The target is an ester cyclase.

Target sequence: MTEQQHQGQTRAEGQEEASRTARNKEVFRHFHDVVNSRDAAAIDKTIREYVAPDVVFHAPVPTELPGLEAFRAVWPVLLRAFPDIQVRIEDLIAEGDKVVARNTVTGTHLGEYRGLAPTGRSVTYDEIFVFRFEDGRIAEAWGVVDVLGQLRQLGALPV

Starting minibinder sequence: MTTEELDERAREEFREAIEKAQNGEDASEPLENIRRLRRQLKEAGDYENALIVSFYLANFEYYFG

Predicted starting complex, target first:
């Protein structure tokens, strides 16, 4: 293999990687925009389009649900508790087949949440999610949510 | 079952579990009632309500886990 052919192959591989990471980040930004529309039907439609049917969801809250159904159920549940929920991307990093999102989430506690009657309090909390993409769809997700901080702001923890 | 009915049933069991645990009593019965409710909801395909019930169980774990 000539040096020219090797350099061409290396440049093409770098462009394919950059295109893949750009596409995966674009899918995530689309999710983010749809989530912030707070339209449960639009969110569900986007999940059905861009999340693999056999997604493995390592949910921050332990569930016994199939991964796709847990993924689908999260947003109606959060919207009921926090009708004004907003997710702000602080960092969006992509490498290989993964996208990492560090977000700040805000909302007003206006519905039943985690056994708490609505308090009317506002919350601001952090989360970090890692998404593994396969063929332009989310195939696996991990997440950490600052639930302790959230519950403290709602007045739900013993001091 | 409606969201209001679900919240009432699950909240009552959750409060009972919390009270029992705070008093050093066995909270197994109310927790099992919550788990049974979740199994029934999952079997019925009501995944939104099953997730809500999972949140009650997670909250107990934060208090007493």
């Amino acid at each position: 293999m000539t040096e020219q052919q090797h350099q061409g192959q290396t440049r093409a591989e770098g462009q394919e990687e950059a295109s893949r990471t750009a596409r995966n980040k674009e899918v995530f930004r689309h999710f983010h925009d749809v989530v912030n529309s707070r339209d449960a039907a639009a969110i569900d439609k986007t999940i059905r389009e861009y999340v693999a049917p056999d997604v493995v969801f390592h949910a921050p809250v332990p569930t016994e649900l199939p991964g796709l159904e847990a993924f689908r159920a999260v947003w109606p549940v959060l919207l009921r508790a926090f009708p004004d929920i907003q997710v702000r991307i602080e960092d969006l990093i992509a490498e290989g087949d993964k996208v990492v999102a560090r977000n700040t989430v805000t909302g007003t506690h206006l519905g039943e949440y985690r056994g708490l009657a609505p308090t009317g309090r506002s919350v601001t909390y952090d989360e970090i999610f890692v998404f593994r993409f396969e063929d332009g769809r989310i195939a696996e997700a991990w997440g950490v949510v600052d639930v302790l901080g959230q519950l403290r702001q709602l007045g739900a923890l013993p001091v | 079952m409606t969201t209001e009915e679900l919240d009432e049933r699950a909240r009552e069991e959750f409060r009972e579990a919390i009270e029992k645990a705070q008093n050093g009593e066995d909270a197994s019965e109310p927790l099992e009632n919550i788990r049974r409710l979740r199994r029934q909801l999952k079997e019925a395909g009501d995944y939104e309500n099953a997730l809500i019930v999972s949140f009650y169980l997670a909250n107990f774990e934060y208090y007493f886990g």

All structures and binding outcomes here are computed, not measured.

## Mutant 1

Binder Tyr56 goes to Asp and Tyr63 to Ile. The modelled interface deteriorates, so the starting design remains the parent sequence. In the parent, Tyr56 hydrogen-bonds to target Glu112 and lies against Arg114 and Gly115, while Tyr63 bonds to the target's Ala156 backbone. The mutant cannot be placed reliably, and either substitution could be responsible.

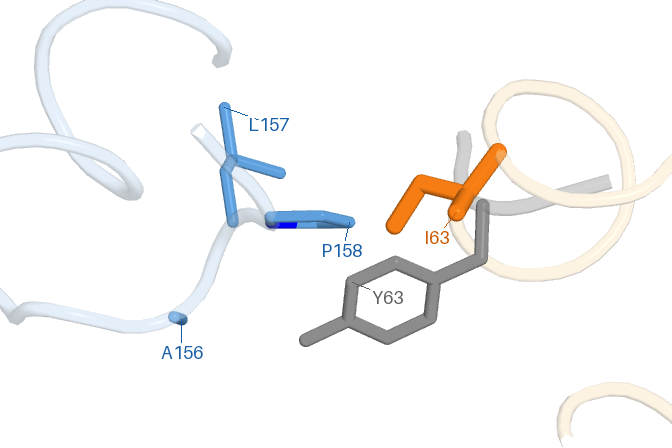
Tyr63 to Ile, overlaid on the parent's pose, with the old side chain gray, the new one orange, and target Ala156, Leu157 and Pro158 blue. These views use one predicted model apiece and draw its polar contacts as dashes; the discussion ignores those that don't recur across predictions.

## Mutant 2

Asp7 to Leu and Arg15 to Asn, in binder helix 1, are together predicted to be helpful and are carried forward. Asp7 sits near target Glu112, so removing its charge plausibly relieves repulsion. Neither new residue makes a lasting target contact, and binder Thr3 leaves target Arg80.

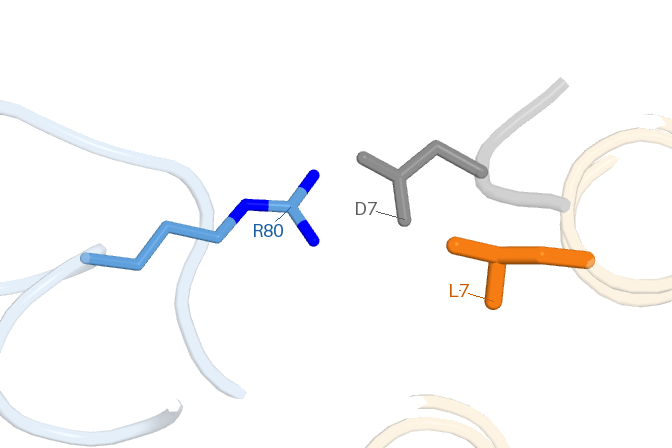
Asp7 to Leu, with the old binder overlaid on the new pose and target Arg80 shown.

## Mutant 3

With Leu51 to Val and Ala58 to Asp in helix 3, the binder outperforms its parent in silico and replaces it. Val51 keeps the hydrophobic patch of target Ala73, Val74 and Val77, trading Thr63 for Pro62. Asp58 exchanges a contact with target Val61 for a salt bridge to Arg114. Either change may contribute.

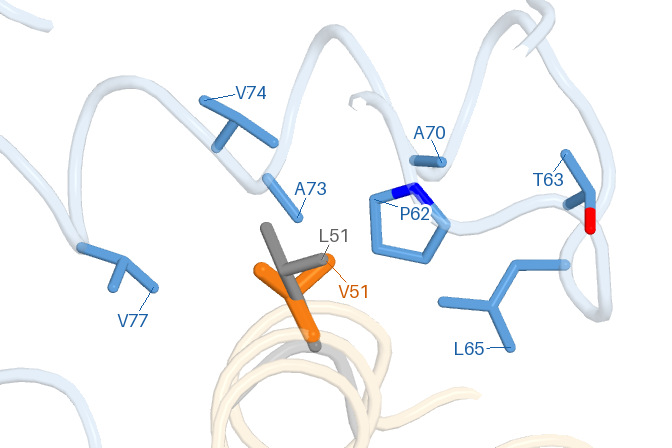
Leu51 to Val beside target Pro62, Ala73, Val74 and Val77.

## Mutant 4

Helix 3 takes Asn59 to Ala and Tyr63 to Ile. The modelled interface improves, and both stay. Hydrogen bonds to the target backbone at Arg114 and Ala156 disappear, though Ala59 still touches Arg114 and binder Phe55 regains target Tyr113. Ile63 only grazes the target, so the contacts do not readily explain the gain. Its acceptance here points to Asp56 as the likelier problem in mutant 1.

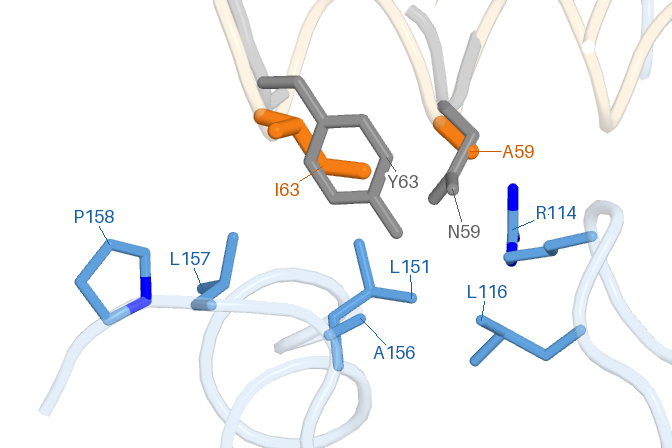
Tyr63 to Ile and Asn59 to Ala near target Arg114, Leu151 and Ala156.

## Mutant 5

Lys42 to Ile in helix 2 and Tyr62 to Gln in helix 3 give a binder that is superior by the score and becomes the parent sequence. Ile42 rests against target Glu64 and Leu65, giving up lysine's bond to the Glu64 backbone. Gln62 retains only target Val147. Binder Ile63 now meets target Leu151, and Phe55 gains a backbone hydrogen bond to target Arg114, suggesting that helix 3 settles more closely.

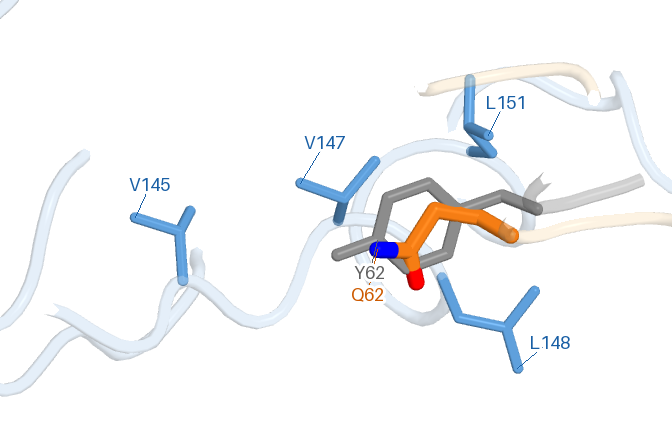
Tyr62 to Gln beside target Val147, Leu148 and Leu151.

## Mutant 6

The mutant carrying Ala50 to Leu and Asp58 to Tyr is predicted to bind far worse and is dropped. No dependable pose emerges. Tyrosine cannot preserve the salt bridge to target Arg114, and leucine may crowd target Leu65, where alanine fits.

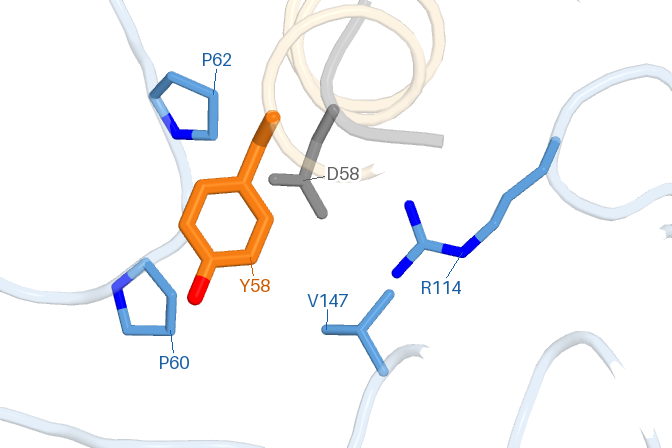
Asp58 to Tyr near target Pro60, Pro62, Arg114 and Val147.

## Mutant 7

Binder Tyr47 to Phe with Glu48 to Ala is inferior by the score, and the parent stands. Phe47 holds target Leu65 and Glu69 but loses Pro66. Ala48 forfeits the salt bridge to target Arg80 and the packing against Pro76. Both losses could loosen the start of helix 3.

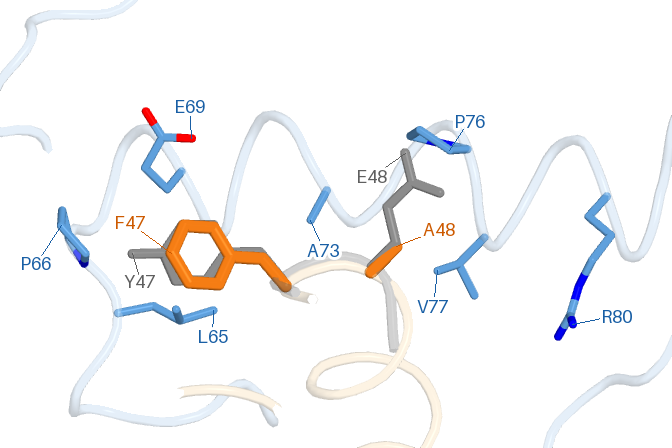
Tyr47 to Phe and Glu48 to Ala facing target Leu65, Pro66, Pro76 and Arg80.

## Mutant 8

After binder Glu48 to Met and Ala59 to Ile, the modelled interface deteriorates sharply, and neither is kept. Met48 lies against target Arg80 but cannot pair with its charge, while binder Arg11 comes near that same arginine. Ile59 reaches target Leu151. The added hydrophobic contact apparently fails to offset poorer electrostatics or extra bulk.

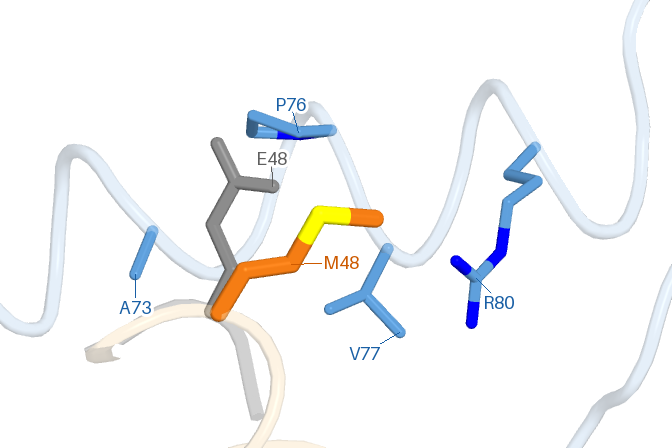
Glu48 to Met beside target Pro76, Val77 and Arg80.

## Mutant 9

Phe14 to Leu in helix 1 and Gln62 to Tyr are predicted to be harmless but bring no gain, leaving the parent sequence unchanged. Tyr62 recovers target Leu148 and Leu151, while Leu14 only brushes target Gly115. The contacts that binder Phe55 and Ile63 gained in mutant 5 vanish, so gains and losses may cancel.

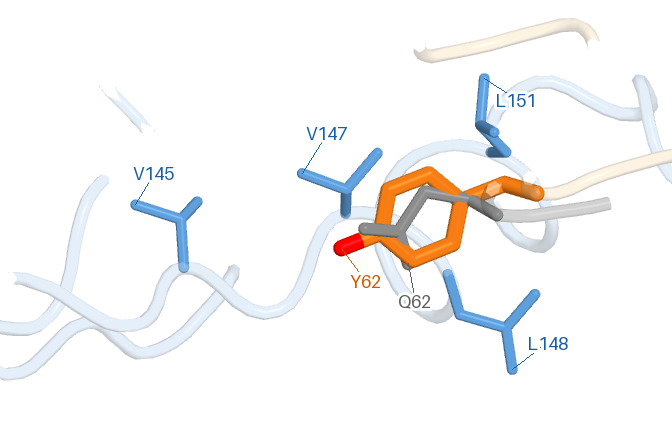
Gln62 to Tyr beside target Val147, Leu148 and Leu151.

## Mutant 10

A binder with Ile52 to Leu and Ala59 to Tyr underperforms in silico and is set aside. Position 52 touches target Val77 either way. Tyr59 adds target Leu151 and a hydrogen bond to the Ala156 backbone, yet binder Ala50 and Val51 lose target Leu65 and Pro62, respectively. The large ring may displace the helix.

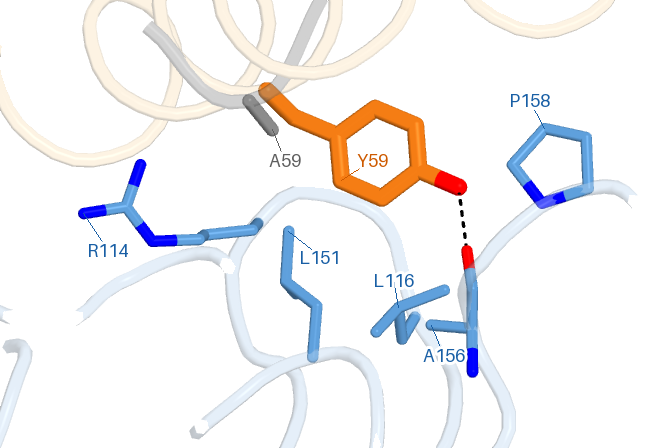
Ala59 to Tyr among target Arg114, Leu151 and Ala156.

## Mutant 11

Binder Phe55 to Ile and Ala59 to Arg are predicted to be very harmful together and are discarded. Phe55 spans target Pro62, Val77, Tyr113 and Arg114, whereas Ile55 reaches only Arg114. Arg59 bonds to the target's Arg114 backbone and touches Leu116 and Leu151, which seemingly cannot replace the central aromatic packing.

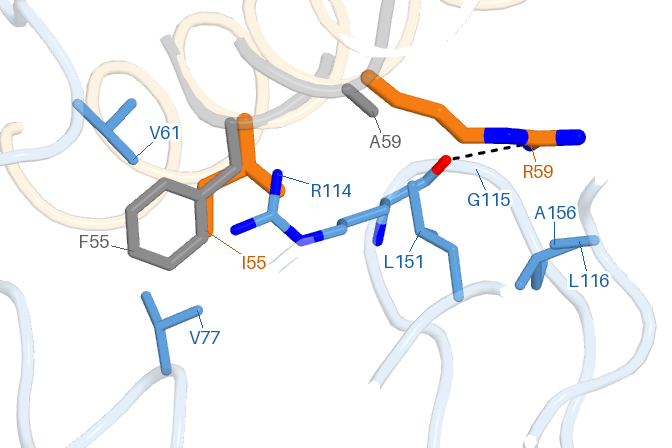
Phe55 to Ile and Ala59 to Arg with target Val77, Arg114, Leu116 and Leu151.

## Mutant 12

Arg11 to Glu and Tyr47 to Glu make the binder far inferior by the score, so the parent is retained. The mutant's placement is uncertain. Glu47 would replace a ring lying on target Leu65, Pro66 and Glu69 with a charge that may repel Glu69. Glu11 could likewise repel target Glu112, which Arg11 lightly touches.

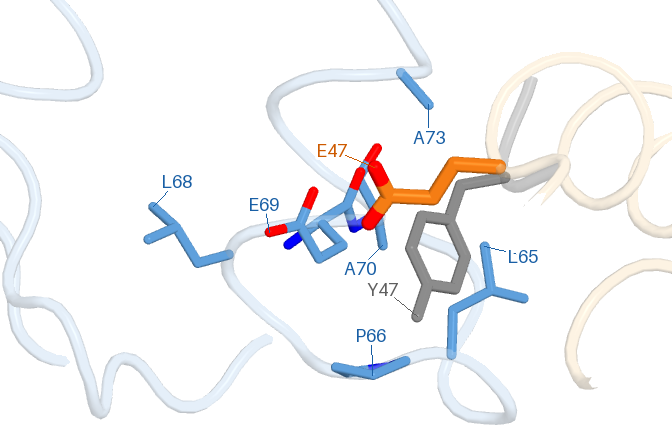
Tyr47 to Glu, overlaid on the parent's pose, near target Leu65, Pro66 and Glu69.

## Mutant 13

Binder Phe14 goes to Ile and Phe55 to Arg. Predicted binding is much worse, and both are dropped. Without a trustworthy pose, the cause is inferred: Arg55 would put a positive charge in a largely hydrophobic site beside target Arg114. Ile14 may also weaken the contact with target Gly115.

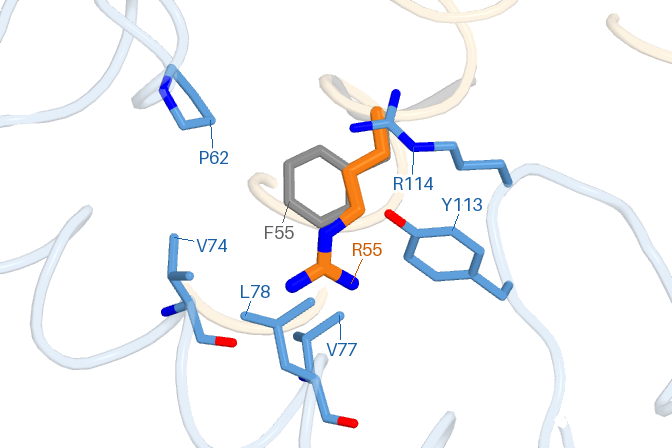
Phe55 to Arg, overlaid on the parent's pose, amid target Pro62, Val77, Tyr113 and Arg114.

## Mutant 14

With binder Val51 to Phe and Ala59 to Gln, the modelled interface deteriorates and the parent stays. Phe51 adds target Thr63 and Ala70, and Gln59 adds target Leu151. However, binder positions 51, 54 and 55 all leave target Pro62, suggesting that the larger side chains shift helix 3.

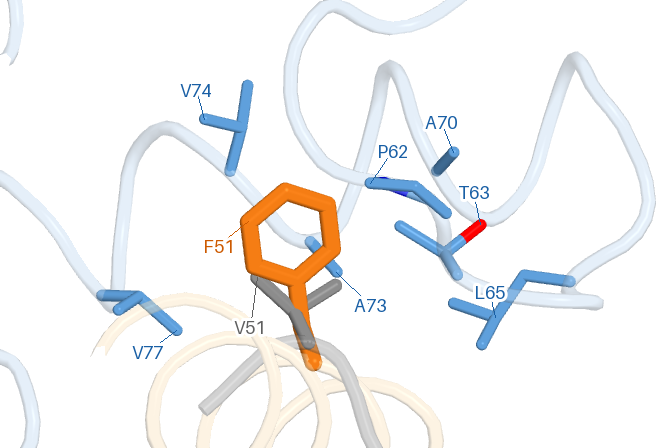
Val51 to Phe beside target Pro62, Thr63, Ala70 and Val74.

## Mutant 15

Binder Glu48 to Tyr with Phe55 to Trp performs about like the parent sequence in silico and is not adopted. Tyr48 replaces the salt bridge to target Arg80 with a hydrogen bond. Trp55 keeps phenylalanine's packing partners and adds target Val74 and Leu78, though the backbone bond to Arg114 goes. Each seems to preserve its position's main role.

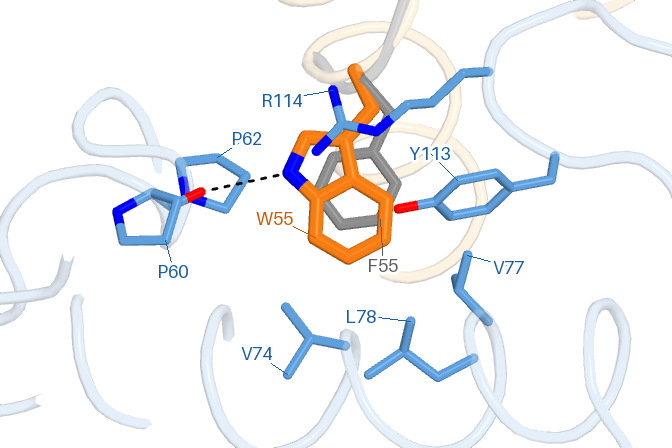
Phe55 to Trp among target Pro62, Val74, Leu78, Tyr113 and Arg114.

## Mutant 16

The binder with Glu48 to Asn and Gln62 to Val underperforms badly in silico and is rejected. The shorter, neutral Asn48 loses target Arg80 and only skims the neighbouring helix. Val62 touches the same target residues as the tolerated Tyr62, making position 48 the likelier cause.

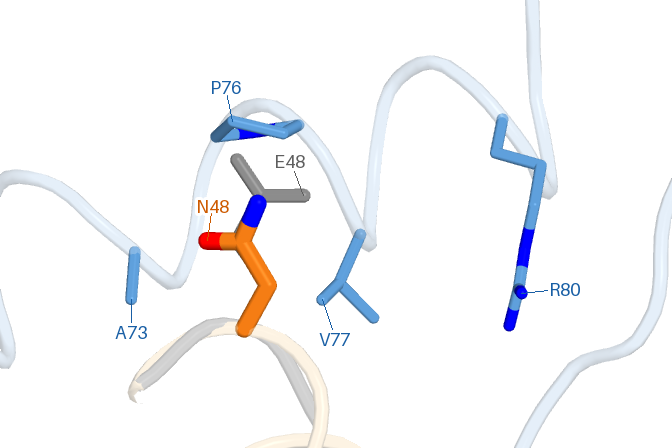
Glu48 to Asn facing target Ala73, Pro76, Val77 and Arg80.

## Final design

Mutant 5 is the best overall, far superior to the start by the score, with a confidently modelled interface. It carries Asp7 to Leu, Arg15 to Asn, Lys42 to Ile, Leu51 to Val, Ala58 to Asp, Asn59 to Ala, Tyr62 to Gln and Tyr63 to Ile.

Final sequence: MTTEELLERAREEFNEAIEKAQNGEDASEPLENIRRLRRQLIEAGDYENAVIVSFYLDAFEQIFG

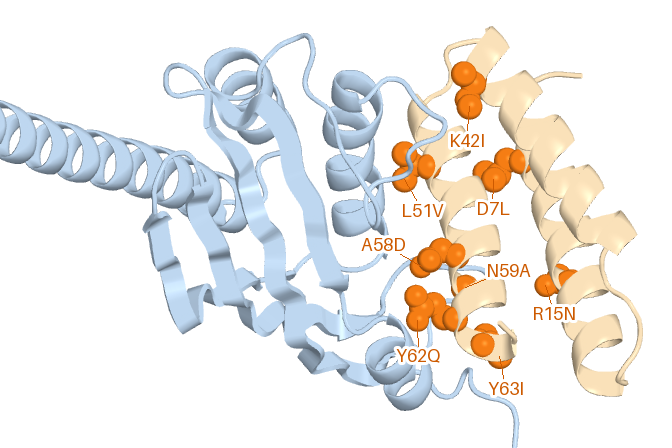
The final complex, with the target pale blue, the binder pale orange and side chains that differ from the start as orange spheres.

## What the predictions favor

Binder helix 3 carries most of the interface, though paired substitutions leave each position's preference an inference. The predictions favor an aromatic residue at 55 between target Pro62, Val77 and Tyr113, a compact hydrophobic one at 51, and tyrosines at 47 and 56, facing target Leu65 and Glu112, respectively. They also favor polar partners for the target's arginines: Asp58 for Arg114, and Glu48, or a hydrogen-bonding tyrosine, for Arg80. At the edges, binder Ile42 and Ile63 supply packing, while position 62 accepts Gln or Tyr.

Small residues appear preferable at binder position 59 and, more tentatively, 50. The predictions disfavor acids near target Glu69 or Glu112, a positive charge at binder position 55, and bulk that gains local contacts while helix 3 loses its seating on target Pro62 and Leu65.